# Substitutions in a nanobody against a bacterial PIN domain-containing protein

The target is a PIN domain-containing protein from bacteria.

Target sequence: MSCFLDTHITIWLYEKRLDLLSEKAKQYIEKNDLFISPVVKLEIEYLFEIKKIKDNSETICNFLEKTIDLKIEKSSFPEIIKISLNEKWTRDPFDRIIVAHSKLKDYTLISKDKKINKNYFRTLY

Starting nanobody, numbered sequentially rather than by an antibody scheme: EVQLVESGGGLVQPGGSLRLSCAASDYSSLIVSRGWYRQAPGKGREFVAAIKSDGSTEYADSVKGRFTISRDNSKNTVYLQMNSLRAEDTAVYYCAAKSYLSLTPNYWGQGTQVTVSS

Computed backbone of the complex, before any changes:
Amino acid sequence: MSCFLDTHITIWLYEKRLDLLSEKAKQYIEKNDLFISPVVKLEIEYLFEIKKIKDNSETICNFLEKTIDLKIEKSSFPEIIKISLNEKWTRDPFDRIIVAHSKLKDYTLISKDKKINKNYFRTLY
Amino acid sequence: EVQLVESGGGLVQPGGSLRLSCAASDYSSLIVSRGWYRQAPGKGREFVAAIKSDGSTEYADSVKGRFTISRDNSKNTVYLQMNSLRAEDTAVYYCAAKSYLSLTPNYWGQGTQVTVSS
């Protein structure tokens, strides 16, 4: 099966911050093919630029692709955006797009974000 | 779930050779290391050899120069070629795999007996 990772989960896997992942999330990640929305890569780069993380998006995404076969999911951006217009429970455009992309694919989203968990029933943490 | 099945164990004379095989079912992209451990009677399980996803290898000092780990990715199989076998190599040999999410091997085979005796 396949699942999406949100931005924090992706960074935590890269940093080996496995203590921040629940056992349920670890087990699910173990059994599934791993994807991120392209907007997750953009958010990683933003966090790097504002010095919240040490490595840029290219470094992080290339390492995870090589090590655990993390892939960037390639659905049509206009289709993702059309769905994201309905995600009115947040003003965070990253979260709207990440959840919309997950809904388009009908994939589980791994995320600890409380708003995401309340508003997307396929969220796992 | 990754399942590991060993084969190739048996009885062999000192100085002889054996090749162990470990076939894996249910591919997982999170497996970062595959290898072999062994357990002699009355002793703990000890590391023998490992091969990482990038192809690099590691050996216990006791087997360097005598054992060679290799893999065939098309068959999802890891091999241990054991040469110049000695009585102290007698053990149950376990195939093991380690996930990116674990510090130690978290998948194990059932084991295959290797006996080095005249």

All structures and binding outcomes described here are computed predictions, not experimental measurements.

## Ser99→Arg + Leu101→Tyr

In the binder's CDR3 loop, Ser99 hydrogen-bonds to target Glu30, and Leu101 lies against target Lys26, Ile29 and Glu30. With both replaced, the variant is far less likely to bind than the starting design, by the model. It has no reliable placement on the target, perhaps because the larger side chains crowd the helix carrying Glu30.

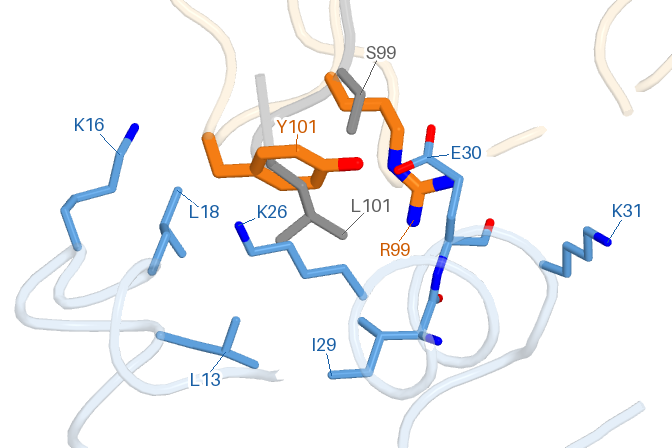
Ser99→Arg + Leu101→Tyr on the earlier pose near target Lys26, Ile29 and Glu30, with old side chains gray, new ones orange and target residues blue. In every panel, a dashed line is a polar contact in that particular model; some don't hold up in repeat predictions, and the text doesn't count them.

## Ser99→Tyr + Leu101→Glu

The same two positions, facing target Glu30 and its neighbors, now receive a ring and an acid. The result is a large predicted loss against the start, with no dependable complex. Glutamate at 101 plausibly brings like charge near target Glu30 while removing hydrophobic cover from Ile29.

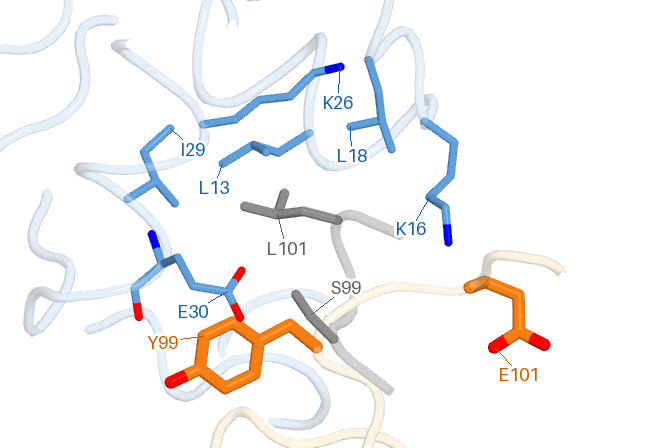
Ser99→Tyr + Leu101→Glu on the earlier pose, with target Lys26, Ile29 and Glu30.

## Ser29→Glu + Tyr100→Met

Ser29 in CDR1 grazes target Thr67, Ile68 and Asp69. Tyr100 in CDR3 hydrogen-bonds to the backbone of target Leu13 and nestles among Lys16, Phe63, Thr67 and Ile68. This variant is expected to be a much weaker binder than the start, and its position is uncertain. Methionine lacks tyrosine's ring and hydroxyl, and the new glutamate may repel target Asp69.

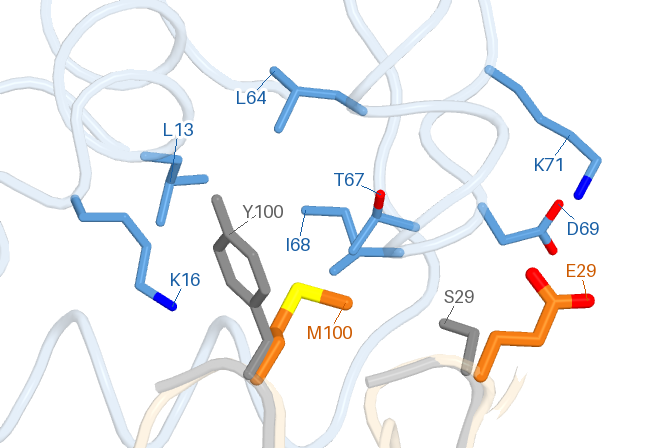
Ser29→Glu + Tyr100→Met on the earlier pose, with target Leu13, Lys16, Ile68 and Asp69.

## Ile31→Ser + Leu101→Val

Ile31 in CDR1 only brushes target Glu30, whereas binder Leu101 rests on Lys26, Ile29 and Glu30 of the target. Shrinking both is predicted to be strongly deleterious, and no clear binding mode emerges. Valine may be too short to replace leucine, although serine could also unsettle CDR1.

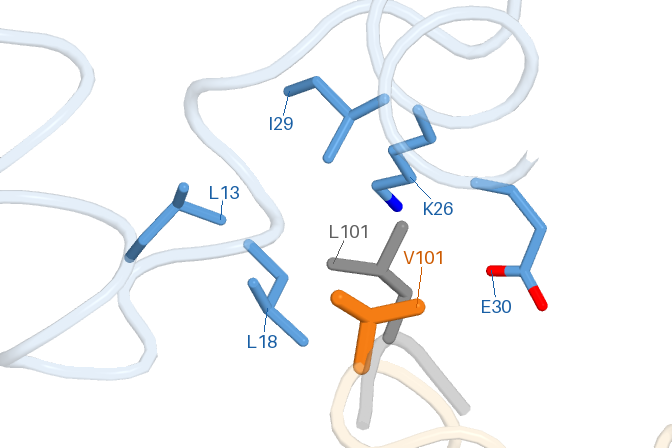
Leu101→Val on the earlier pose, with target Lys26, Ile29 and Glu30.

## Ile31→Thr + Tyr100→Phe

This variant alters the binder's marginal Ile31 and removes the hydroxyl through which Tyr100 bonds to target Leu13. It is predicted to bind far more weakly than the start and cannot be placed reliably. The ring alone may be insufficient at 100, though the substitution at 31 could share responsibility.

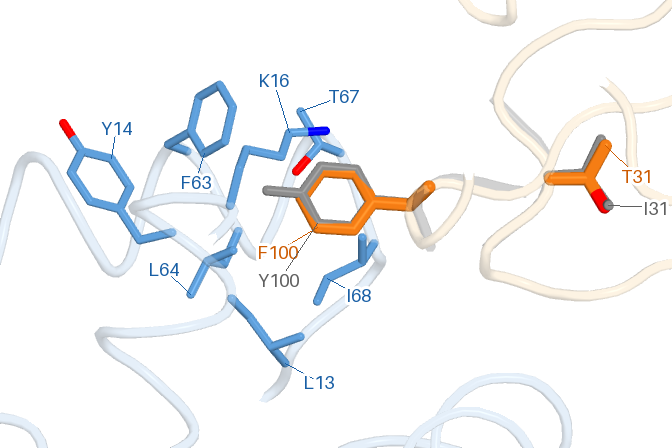
Ile31→Thr + Tyr100→Phe, with target Leu13, Tyr14, Lys16 and Phe63.

## Ser29→His + Ser53→Lys

Binder Ser29 skims target residues 67 to 69, and Ser53 in CDR2 makes no lasting contact. The pair is predicted to be beneficial and becomes the best design so far. His29 hydrogen-bonds to target Asp33 and Asp69 and leans on the latter, while Lys53 bonds to the backbone of target Thr67. Longer hydrogen-bond donors seem to suit this acidic area, though their contributions cannot be separated.

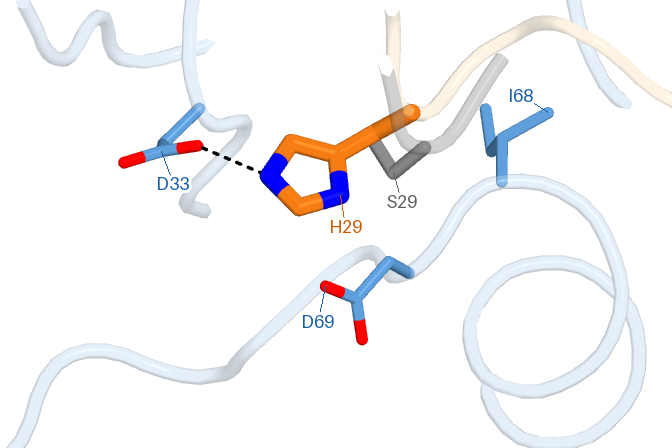
Ser29→His, with target Asp33, Ile68 and Asp69.

## Lys53→Leu + Tyr100→Leu

Binder Lys53 and Tyr100 hydrogen-bond to the target backbone at Thr67 and Leu13, respectively. Leucine at both brings a large predicted loss against the best design so far. No trustworthy complex results, possibly because leucine's side chain can make neither bond.

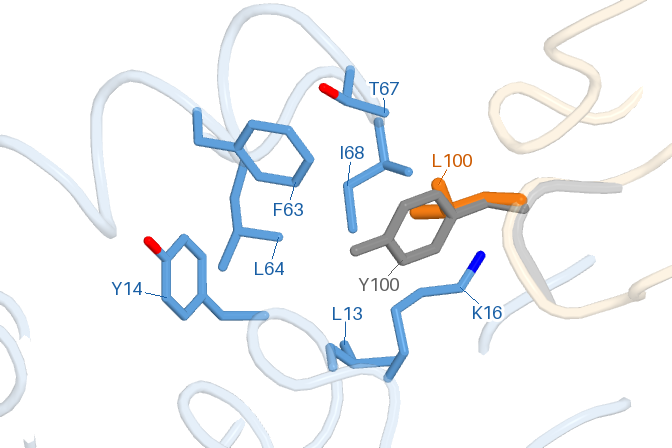
Tyr100→Leu on the earlier pose, with target Leu13, Lys16, Phe63 and Thr67.

## Val32→Phe + Leu101→Tyr

Val32 in CDR1 lightly touches target Thr67, and binder Leu101 sits against target Lys26 and Ile29. By the model, aromatic rings at both make binding much less likely. The placement is unresolved, but the rings may be too bulky for the surfaces to meet.

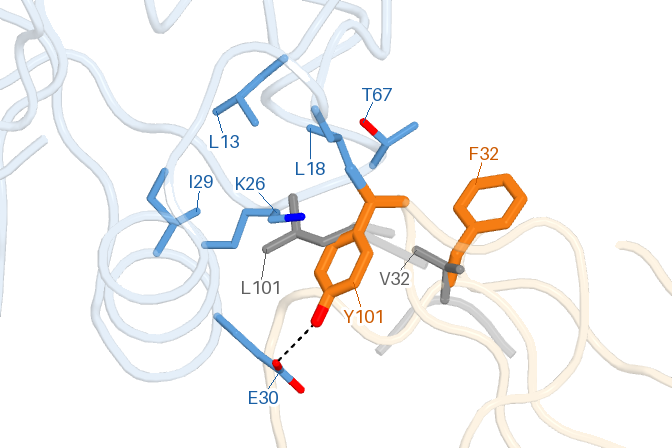
Val32→Phe + Leu101→Tyr, with target Lys26, Ile29 and Thr67.

## Leu101→His + Tyr107→Phe

Binder Leu101 covers target Lys26 and Ile29, while Tyr107 in CDR3 rests against target Glu30 and hydrogen-bonds to it. A much weaker binder is expected from this pair, and no convincing pose is found. Phenylalanine cannot make that bond, and polar histidine probably matches target Ile29 less well than leucine does.

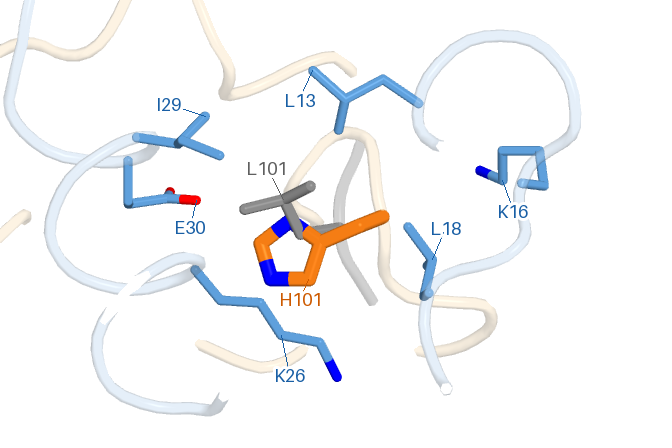
Leu101→His on the earlier pose, with target Lys26, Ile29 and Glu30.

## Asp26→Glu + Ser28→Arg

In CDR1, Asp26 has no consistent partner, and Ser28 hydrogen-bonds to the backbone and side chain of target Glu30. The variant is predicted to bind more tightly, so both substitutions join His29 and Lys53.

Glu26 stays off the target, and Arg28 exchanges serine's bonds for contact with target Lys31. Elsewhere, target Asp69 gains a hydrogen bond from binder Tyr27 and a salt bridge from Lys53, and binder His29 settles against target Asp33. The benefit may therefore come indirectly, from a shift in how the loops sit.

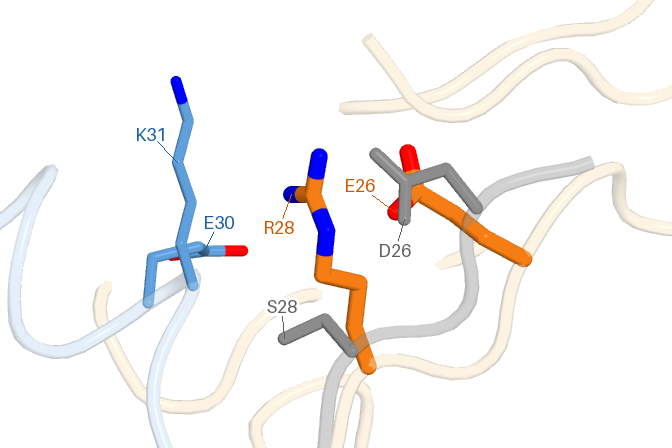
Asp26→Glu + Ser28→Arg, with target Glu30 and Lys31.

## Lys53→Tyr + Tyr107→Asp

Binder Lys53 now engages the target's Thr67 backbone and Asp69, and Tyr107 bonds to target Glu30. Replacing them is predicted to be deleterious. Tyr53 lies against target Lys66 and Thr67 without lysine's polar links, and Asp107 makes no stable contact. The binder's Tyr27 bond to Asp69 and His29 packing with Asp33 also disappear. Losing donors at both acidic sites is the likely cost.

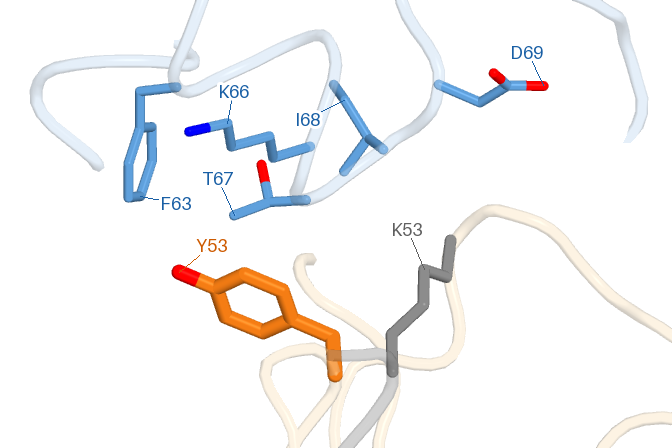
Lys53→Tyr, with target Lys66, Thr67 and Asp69.

## Arg28→His + Lys53→Pro

Binder Arg28 contacts target Lys31, and Lys53 links to target Thr67 and Asp69. This variant is expected to be a weaker binder than the best design so far. His28 meets target Glu30 and bonds to its backbone, but Pro53 loses touch with the target, and the same Tyr27 and His29 contacts vanish again. This repeated pattern suggests that lysine helps seat CDR1.

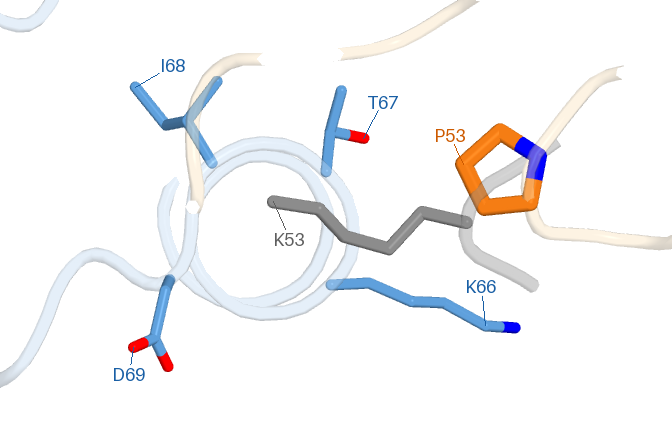
Lys53→Pro, with target Thr67, Ile68 and Asp69.

## Ser99→Asp + Tyr100→Gly

Binder Ser99 bonds to target Glu30, while Tyr100 spans target Leu13, Lys16, Phe63, Thr67 and Ile68. The predicted loss is large, with no well-defined complex. Glycine presumably leaves the tyrosine's site empty, and aspartate may repel Glu30.

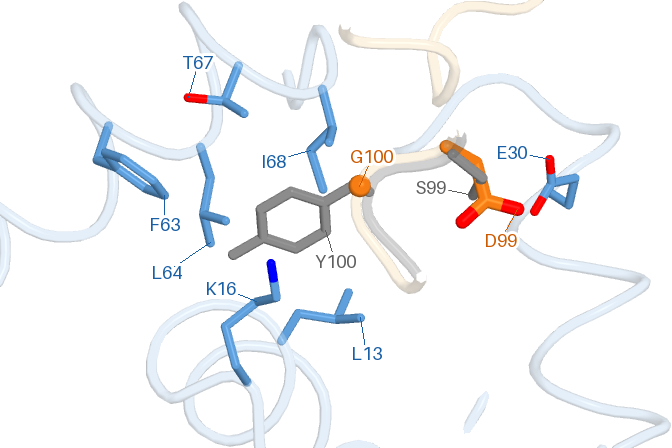
Ser99→Asp + Tyr100→Gly on the earlier pose, with target Leu13, Glu30, Phe63 and Ile68.

## Val32→Ser + Tyr100→Asp

Binder Val32 grazes target Thr67, which also lines the largely hydrophobic site holding Tyr100. With both substituted, the model finds binding far less likely and gives no reliable arrangement. A short, charged aspartate is probably unable to fill that site and costly to bury.

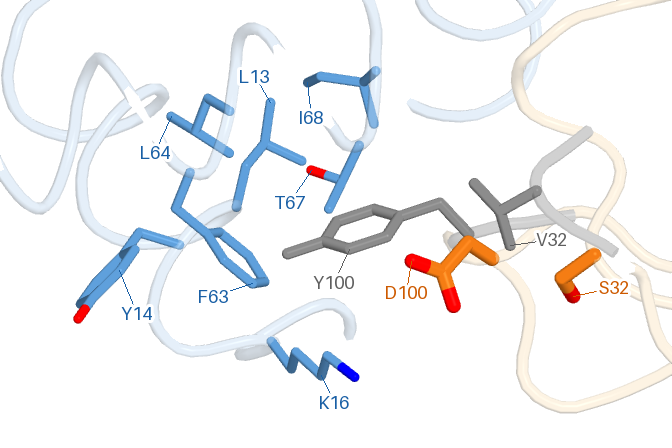
Val32→Ser + Tyr100→Asp, with target Leu13, Phe63, Thr67 and Ile68.

## Ser99→His + Leu103→Asp

In CDR3, Ser99 hydrogen-bonds to target Glu30, and Leu103 has no persistent contact. The substitutions give a large predicted gain, and both are carried forward.

His99 keeps the bond, and Asp103 remains off the target. Binder Arg28 now rests on target Glu30, and the His29 backbone hydrogen-bonds to that residue's backbone and side chain. In exchange, binder Tyr27 loses its bond to target Asp69, and His29 its packing with Asp33 and Asp69. Closer engagement of Glu30 may explain the gain, but neither substitution can be credited alone.

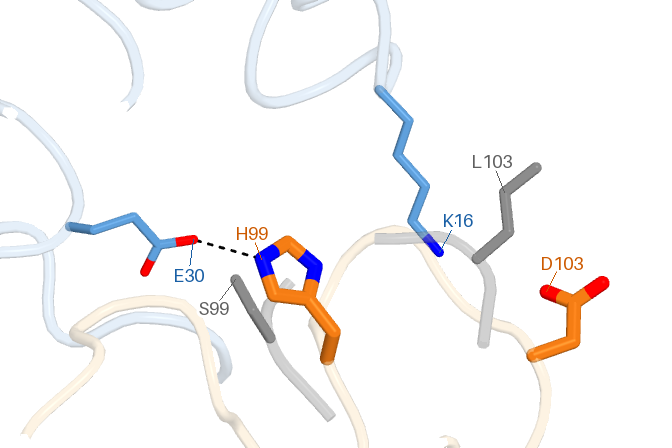
Ser99→His + Leu103→Asp, with target Lys16 and Glu30.

## Tyr27→Met + Lys53→Arg

In the best design so far, Tyr27 just reaches target Glu30, and Lys53 lies along target Ile68 and Asp69. The variant is predicted to bind more weakly. Met27 stays marginal, and Arg53 retains only the contact with Ile68. Positive charge alone may not suffice at 53, though replacing Tyr27 could also matter.

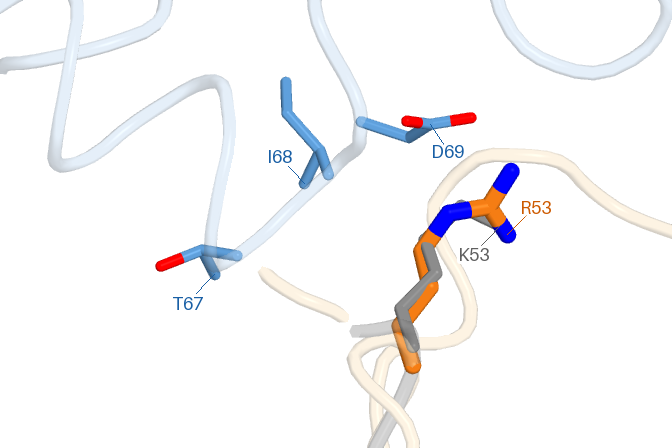
Lys53→Arg, with target Thr67, Ile68 and Asp69.

## Tyr27→Leu + Asp54→Ala

Binder Tyr27 brushes target Glu30, while Asp54 in CDR2 sits against target Lys66 in a salt bridge. The outcome is a predicted loss. Leu27 and Ala54 only skim those partners, and binder Val32 and Tyr100 lose their packing with target Thr67. The salt bridge may help hold the binder against this helix.

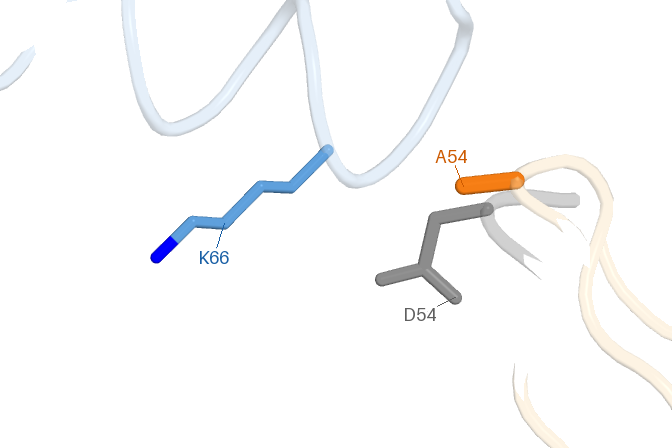
Asp54→Ala, with target Lys66.

## Leu30→Arg + Asp54→Glu

Leu30 in CDR1 tucks among target Leu13, Ile29, Glu30 and Ile68, with its backbone bonded to Glu30. Binder Asp54 pairs with target Lys66. These substitutions are predicted to be strongly deleterious, leaving no credible pose. Since glutamate preserves the charge at 54, arginine in a hydrophobic site is the likelier cause.

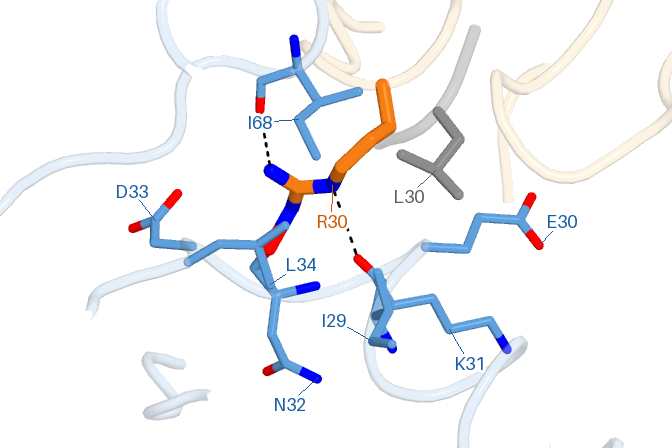
Leu30→Arg, with target Ile29, Glu30, Leu34 and Ile68.

## The final design and what the predictions favor

The best design overall carries Asp26→Glu + Ser28→Arg + Ser29→His + Ser53→Lys + Ser99→His + Leu103→Asp. Its interface is modelled with confidence, and it is expected to be a much stronger binder than the start.

Final sequence: EVQLVESGGGLVQPGGSLRLSCAASEYRHLIVSRGWYRQAPGKGREFVAAIKKDGSTEYADSVKGRFTISRDNSKNTVYLQMNSLRAEDTAVYYCAAKHYLSDTPNYWGQGTQVTVSS

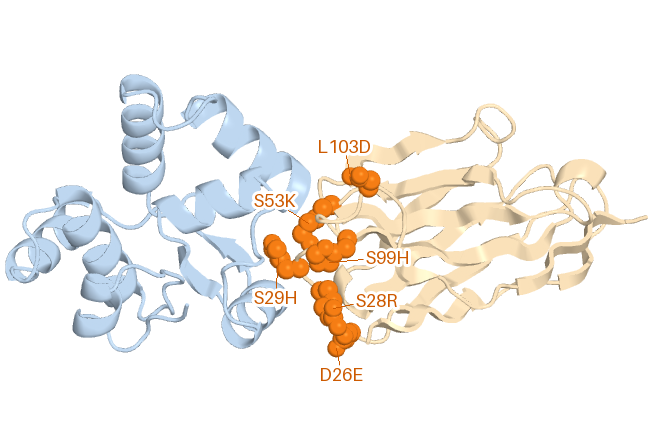
The final complex, with the target pale blue, the binder pale orange and side chains that differ from the start as orange spheres.

The predictions favor keeping a hydrophobic center of binder Leu30, Tyr100 and Leu101. Leu30 covers target Leu13, Ile29 and Ile68. Tyr100 offers a ring to target Phe63 and its neighbors and a hydroxyl to the backbone of Leu13 and Tyr14. Leu101 finishes against target Lys16. Every variant that replaces one of these three shows a large predicted loss, although each also carries a second substitution.

Around this center, the model prefers hydrogen-bond donors for target Glu30, notably His99 and the CDR1 backbone. It also favors histidine at binder position 29, which finally bonds to the backbone of target Asn32 and Ile68. In CDR2, it favors lysine at 53 beside target Ile68 and Asp69, and aspartate at 54 opposite target Lys66. The predictions argue against charged or resized side chains in the center, acids facing target Glu30, and removal of these CDR2 side chains.